Client: Which surface of the target does the binder cover?

Consultant: A mostly helical patch, with adjoining loops, near the C-terminus of a putative Vibrio choline kinase. Nothing here has been made or measured, so all structures and outcomes are predictions.

Client: The target sequence is: MGWQEALQLDNSLNSLSDYFDSPPEQMELLSGGLSNRCWKISQDECHYVWRPVSKSTLSFGISRANEFHLLNALNNYSFSPNPVLLNESGLLVKWIEGEPVQDQISQDELLHILASVHKVKINDKPIQKLLFSEKVDHYWMQIKPEFKTESLERLYKKHREPLYLAETDRTLCHFDLGAYNLIRTDQGLGVIDWEYSAIGDPRMDLAMTIEVSDLNPEVAVAMYCQFRGIGFDAMEEWQEGVKGWLPKIRLLGLLWYLLGHQLWGTSLYKERAEELQDQLMKIRS

The starting minibinder is: MSSSSDEVPIATLAALALLLARRAGLSLDDDGIDDSDDDFDKFTIEQVEEILDKAWNAFDDEEKEELSELKKEIKKQLRKQRKKN

Computed backbone of the complex, before any changes:
Amino acid sequence: MGWQEALQLDNSLNSLSDYFDSPPEQMELLSGGLSNRCWKISQDECHYVWRPVSKSTLSFGISRANEFHLLNALNNYSFSPNPVLLNESGLLVKWIEGEPVQDQISQDELLHILASVHKVKINDKPIQKLLFSEKVDHYWMQIKPEFKTESLERLYKKHREPLYLAETDRTLCHFDLGAYNLIRTDQGLGVIDWEYSAIGDPRMDLAMTIEVSDLNPEVAVAMYCQFRGIGFDAMEEWQEGVKGWLPKIRLLGLLWYLLGHQLWGTSLYKERAEELQDQLMKIRS
Amino acid sequence: MSSSSDEVPIATLAALALLLARRAGLSLDDDGIDDSDDDFDKFTIEQVEEILDKAWNAFDDEEKEELSELKKEIKKQLRKQRKKN
Repeated sequence: MGWQEALQLDNSLNSLSDYFDSPPEQMELLSGGLSNRCWKISQDECHYVWRPVSKSTLSFGISRANEFHLLNALNNYSFSPNPVLLNESGLLVKWIEGEPVQDQISQDELLHILASVHKVKINDKPIQKLLFSEKVDHYWMQIKPEFKTESLERLYKKHREPLYLAETDRTLCHFDLGAYNLIRTDQGLGVIDWEYSAIGDPRMDLAMTIEVSDLNPEVAVAMYCQFRGIGFDAMEEWQEGVKGWLPKIRLLGLLWYLLGHQLWGTSLYKERAEELQDQLMKIRS
Repeated sequence: MSSSSDEVPIATLAALALLLARRAGLSLDDDGIDDSDDDFDKFTIEQVEEILDKAWNAFDDEEKEELSELKKEIKKQLRKQRKKN
């Protein structure tokens, strides 16, 4: 569609008027998830992604400023989008050229790129740290009372606390790394959608990738440890840590789906939340 | 985990079998296997199967139920390793 039509659909695009010398040649609304409406912008053989601030980004605790700083820290690693600008209305990044992986990726490729993310040097970079309980509580406080059954309250109280991790063991984490966020390029795998990313527990990040990719937890951890160079005794600690994280990230996902159902009214999200609740109830049985 | 699983290296399977043996409280000294910080690339399919079977026979019913999916996955991957030869 054209620039003027896109402006009528998304007022945040007005903040880009001074960046482009002339109106962009083509605008395409990307359907990447229900949470955010991002735009592909085409101008002079260059392609961009506009990642706006919206009510949903605030509800999910998404910071375009943190994403911008994180992507700048990744400039030397070639697998992430290059940031272009940040303003009050959103984040502009360069488009990654390539083919979406979809579901055509081996678990060793997936776990290898995840391990590579966790090896990124994050020295004095101004990247936010994930405070897990605060994230869970931020979702919980927004859930309508009609969804807060006695059984859901018990799961929330049981699983809202993080596992212990020393500050020196924190790494850069993607926190949404599955096949759906990977692009095959001529330079290797590209990783997109860093909006949930933060400094945090790499065991939690691994648990999330295991969950969304339906991997066997023990096999995935063992393979990941080989890519990280983690020795046998430490691998045992990793097996326990990931196992301990699985119910916690399932609670976080449950609350994410309930909040998404509240915001967009989609029955699929409510169904996904019910599935996660059933899984958590079986663990207790 | 049928179609989502790719080939898992034998070294990875060996590490998993050794973890199970450790959990089962087994000593593998009689088999000449050192399970401290050793390189797992040296293990054969037959050695991994033996370690797995010994660990499995030592688990009680509750442990077997908990670990059944892992055992199935290791066995599946060992079959894939044999078919490559």

How do they meet?

Consultant: The binder's first helix lies across target residues V219, A222, M223, Q226, F232 and M235, while its third helix reaches E218 and K243. Every residue we discuss numbered above 100 is the target's, and the rest are the binder's. Each trial is compared with the parent, the best design up to that point.

Client: The first trial is S4Y. What happens?

Consultant: It ranks about level with the parent and is not kept. S4, in the N-terminal loop, has no lasting contact. Tyrosine reaches the target's Q107 and L215, but that peripheral contact seems to add little.

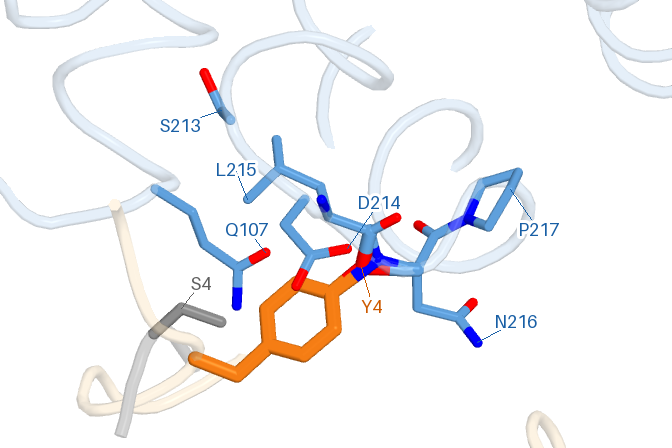
S4Y near target Q107 and L215, with the old side chain gray, the new one orange and target residues blue. These views use one predicted model apiece and draw its polar contacts as dashes; the discussion ignores those that don't recur across predictions.

Client: What about S5K+A11S+D35E?

Consultant: Computed binding goes up, and this becomes the parent. In the first helix, A11 only grazes the target's Q226, whereas serine hydrogen-bonds to it through both backbone and side chain. Loop residues K5 and E35 now brush S106 and F232, respectively, and E73 leaves V219. The serine is a plausible cause, but the changes arrive together and share the credit.

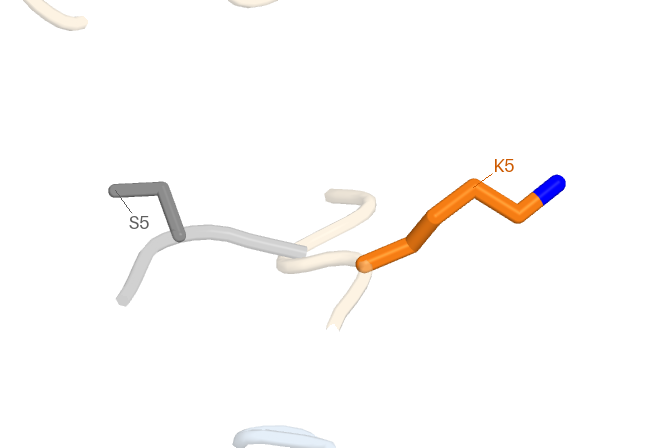
S5K, with the old binder overlaid on the new pose and no target residue near enough to draw.

Client: And L19W?

Consultant: The modelled interaction gets stronger, so W19 is carried forward. Leucine at this first-helix position lies against F232, M235, E236 and Q239. Tryptophan extends to E218 and hydrogen-bonds to E236. Its broad ring and polar NH probably suit this partly greasy, partly charged surface, outweighing the loss of A15's contact with M235 and R22's salt bridge to E236.

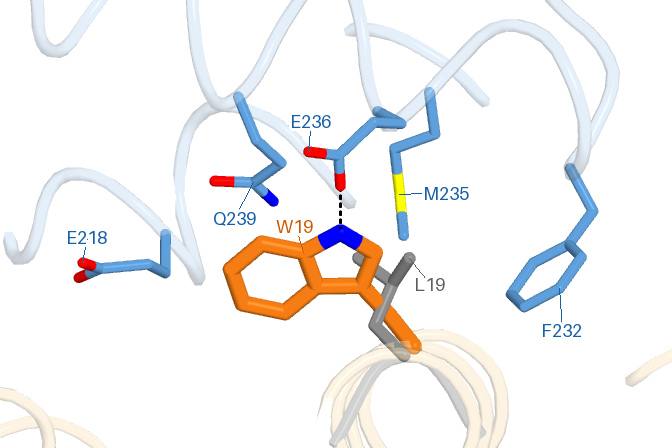
L19W among target E218, F232, M235, E236 and Q239.

Client: How does L18I do?

Consultant: Predicted binding is essentially unchanged, and L18 stays. Both side chains rest against the target's F232, which apparently accepts either hydrophobic shape.

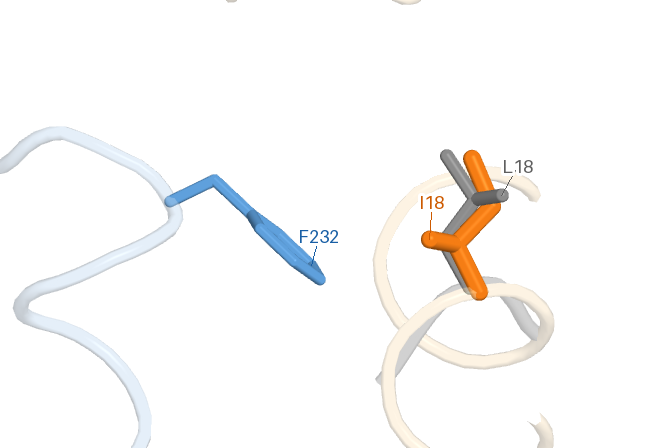
L18I beside target F232.

Client: What does D38S do?

Consultant: It is predicted to improve binding and joins the parent. D38, in the binder's long loop, hydrogen-bonds to the backbone of F232. Serine instead sits against G229 and makes a backbone hydrogen bond to Q226. L28 and I33 close onto F232 and S11 gains a hydrogen bond to Q226, while R22 loses its salt bridge to D233. A small, neutral residue may let the loop settle around F232.

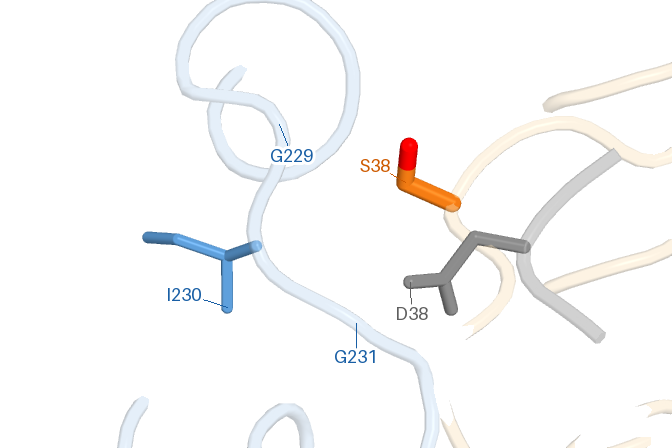
D38S near target G229, I230 and G231, with the old binder overlaid on the new pose.

Client: How about T12Q?

Consultant: That ranks far worse and is dropped. T12, in the first helix, fits against A222 and M223 and hydrogen-bonds to Q226. Glutamine keeps a bond to Q226 but leaves A222, while S11 loses its bonds to Q226 and L28 comes off F232. The longer side chain probably disturbs a close fit.

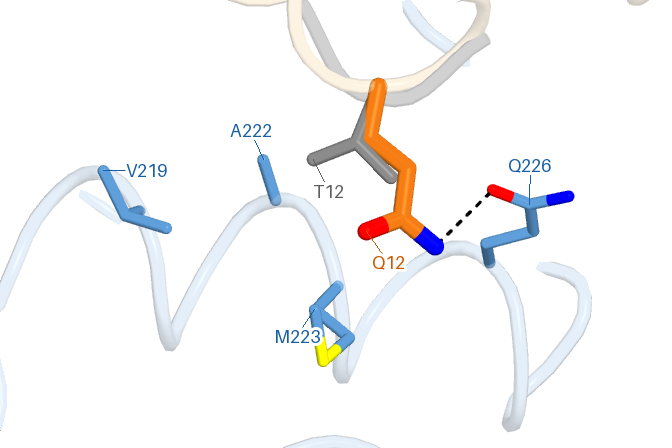
T12Q with target V219, A222, M223 and Q226.

Client: What comes of A15Y+R23D+I33M?

Consultant: It is expected to be a much weaker binder, so the parent stands. A15 only skims the target, whereas tyrosine presses against A222, C225, Q226, F232 and M235 and bonds to the I230 backbone. Yet W19 loses E218, and both L28 and the new M33 are off F232. Position 23 trades a like-charge neighbor, K243, for another, E236. Crowding by tyrosine is possible, but no change can be blamed alone.

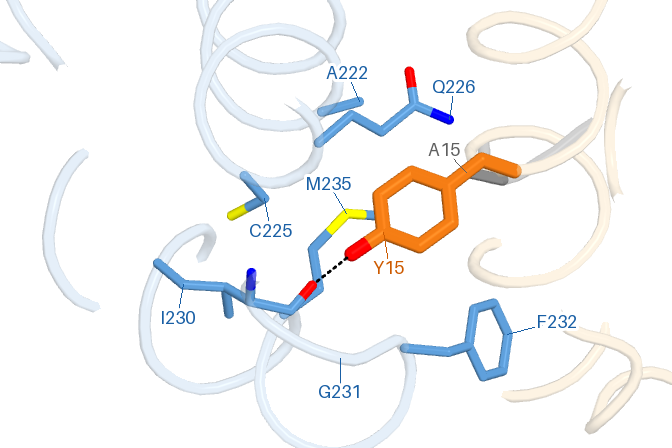
A15Y among target A222, C225, Q226, F232 and M235.

Client: And E7S+L16F+I33M?

Consultant: Computed binding falls sharply, and the changes are discarded. In the parent, E7 grazes M223, L16 nestles against E218, V219 and A222, and I33 touches F232. The variant cannot be placed reliably, so its contacts offer no explanation. Phenylalanine might be too bulky at 16, but that is a guess.

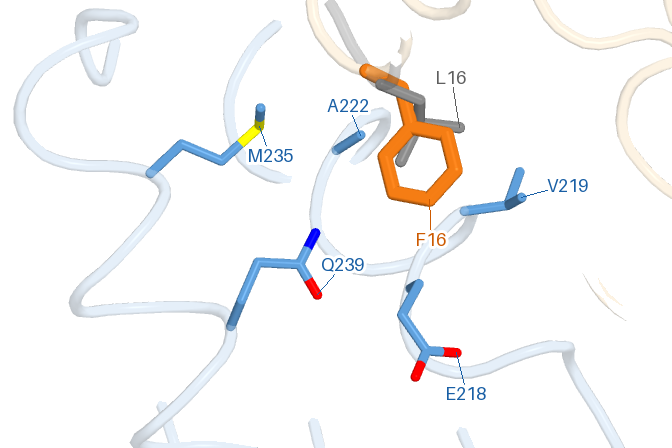
L16F with target E218, V219, A222, M235 and Q239.

Client: What is the result of E66K?

Consultant: The ranking hardly moves, and E66 remains. Reversing this third-helix charge removes a salt bridge to the target's K243, while R23 gains one to E236. Either the original bridge matters little or the new one compensates.

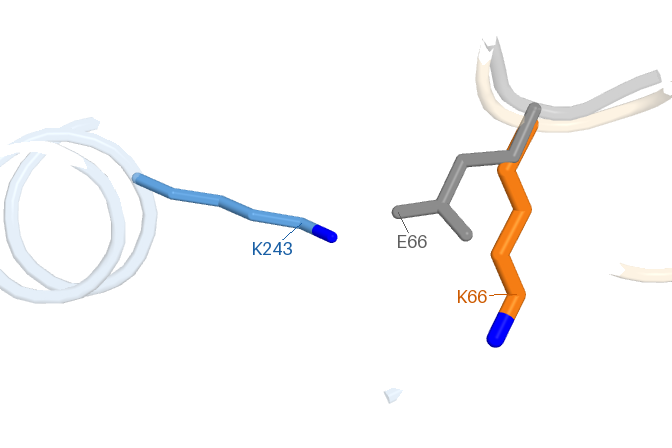
E66K near target K243.

Client: And L70N?

Consultant: It is predicted to impair binding severely and is not kept. L70, also in the third helix, leans on the target's E218. Asparagine retains that contact and adds hydrogen bonds to N216 and E218, so the contacts alone don't explain the drop. Perhaps those bonds cannot repay the cost of shedding water, or leucine helps hold the binder's helices together.

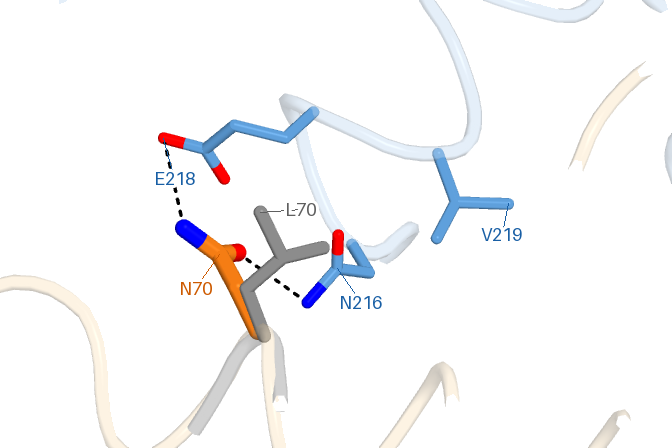
L70N beside target N216, E218 and V219.

Client: How does L18E fare?

Consultant: The modelled interaction gets weaker, so leucine stays. Glutamate still touches F232, but L28 leaves that ring, E35 loses its backbone bond to F232, and S11 loses a bond to Q226. Since isoleucine is tolerated here, the likely trouble is a charge inside a hydrophobic cluster.

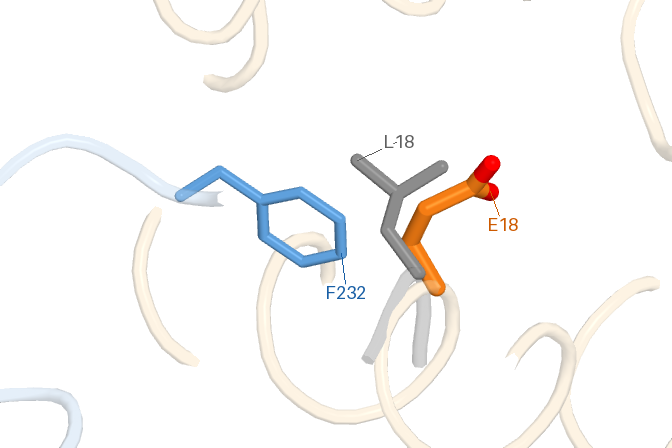
L18E beside target F232.

Client: What about E35N?

Consultant: It ranks worse and is set aside. In the current parent, E35 lies against D233 and forms backbone-to-backbone hydrogen bonds with F232 and D233. Asparagine merely brushes F232, and I33 and D37 lose their hold on that residue too. The side chain seems to influence how the whole loop lies.

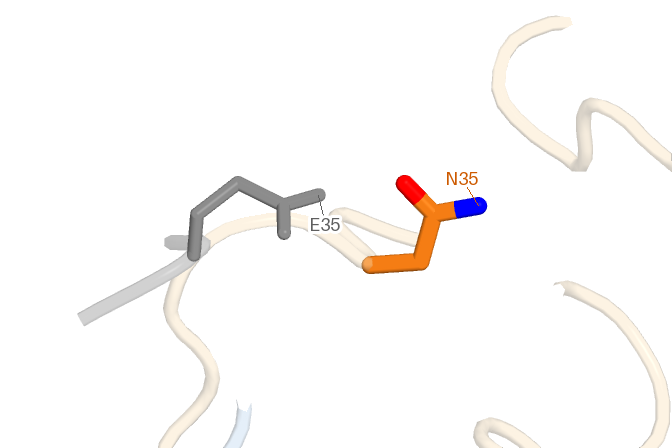
E35N, with the old binder overlaid on the new pose and no target residue near enough to draw.

Client: What happens with L18M+R22L+R23E?

Consultant: Computed binding goes down a long way, and the parent is retained. M18 and L22 touch F232 as their predecessors do, but L28 and I33 no longer reach it. R23 is near the like-charged K243, whereas E23 faces the acidic E236 and E240. Repulsion may contribute, though this trial cannot separate the changes.

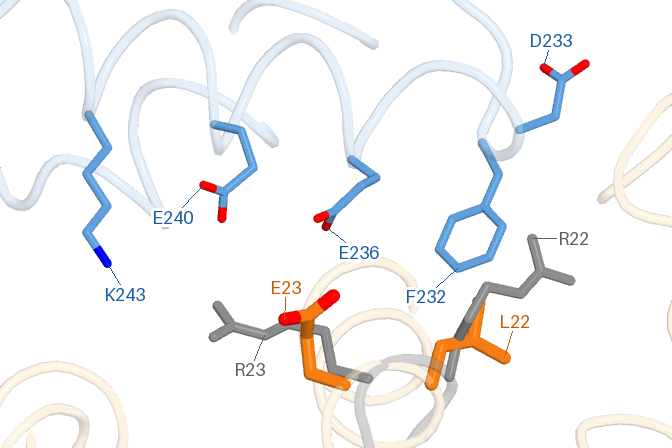
R23E and R22L with target F232, D233, E236, E240 and K243.

Client: And I10L+W19L+E63Q?

Consultant: This is expected to be a far weaker binder and is not adopted. Positions 10 and 63 stay clear of the target before and after. Leucine at 19 gives up the E218 contact and the E236 hydrogen bond, and the grip of L28, I33 and E35 around F232 loosens. That fits the earlier gain from tryptophan, although the other changes could act through the fold.

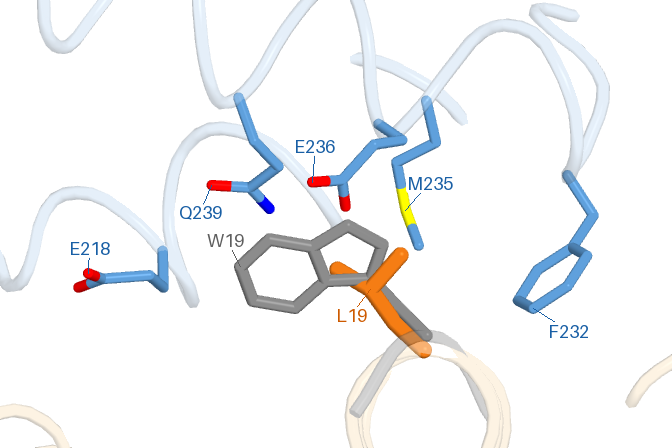
W19L among target E218, F232, M235, E236 and Q239.

Client: How does K5S+T12V+W19L compare?

Consultant: It ranks worse, leaving the parent in place. Position 5 slips to a light touch on S106. Valine keeps threonine's fit against A222 and M223 but has no hydroxyl for Q226. L19 again lacks tryptophan's extra interactions, and the loop loosens around F232. Any of these losses could matter.

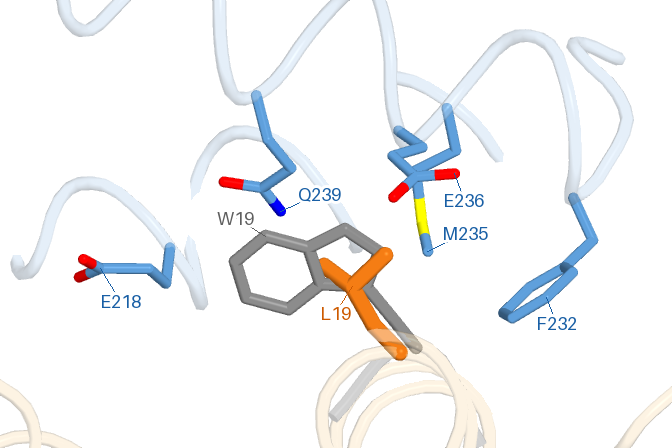
W19L with target E218, F232, M235, E236 and Q239.

Client: What does D6Y do?

Consultant: It is predicted to impair binding and is not carried forward. D6, in the N-terminal loop, only grazes Q107, while tyrosine rests on it and hydrogen-bonds to it. However, L28, I33 and E35 lose contacts with F232, so a gain at the edge may come at the center's expense.

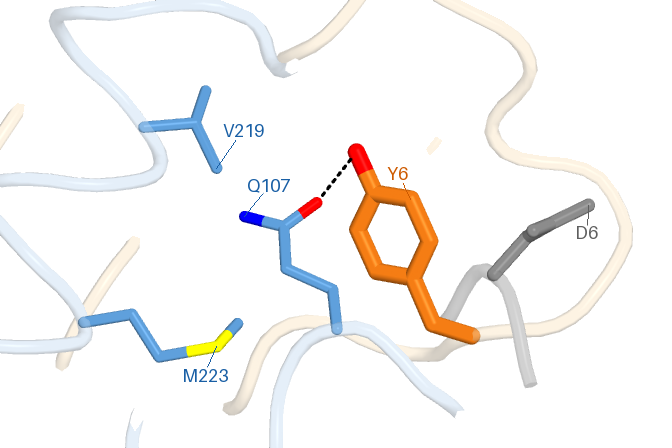
D6Y near target Q107, V219 and M223.

Client: Which design is best overall?

Consultant: The one carrying S5K+A11S+L19W+D35E+D38S. It ranks far better than the start, and its interface is predicted with confidence.

Its sequence is: MSSSKDEVPISTLAALALWLARRAGLSLDDDGIDESDSDFDKFTIEQVEEILDKAWNAFDDEEKEELSELKKEIKKQLRKQRKKN

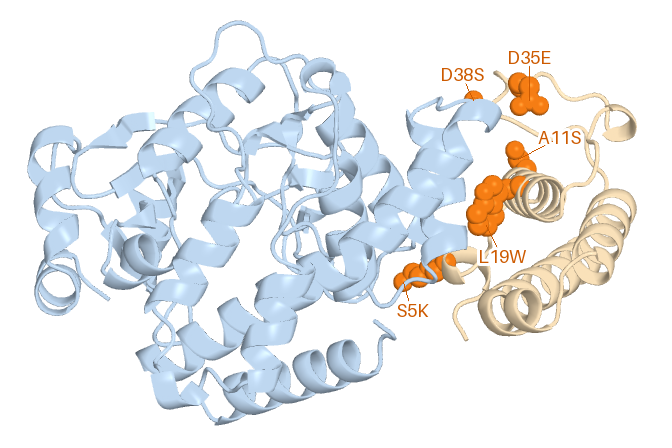
The final complex, with the target pale blue, the binder pale orange and side chains that differ from the start as orange spheres.

Client: So what does this target want from a binder?

Consultant: The predictions favor enclosing the target's F232 with L18, W19, R22, L28, I33 and F40, backed by main-chain hydrogen bonds from E35 and D37. They prefer tryptophan at 19, leucine or isoleucine at 18, glutamate over asparagine at 35, and small, neutral serine at 38. Around A222, M223 and Q226, they favor compact hydroxyl side chains: T12 and, less certainly, S11. V8 and L16 cover the hydrophobic patch at V219, and leucine is preferred at 70, beside E218.

They argue against glutamate at 18, glutamine at 12, asparagine at 70 and tyrosine at 6. Bulk at 15 or 16, acid at 23 and methionine at 33 are suspect, but appear only in combinations. Extra contacts are no guarantee: the salt bridge from R22 to the target's D233 returns in many designs that rank worse, while the best keeps its loop wrapped around F232.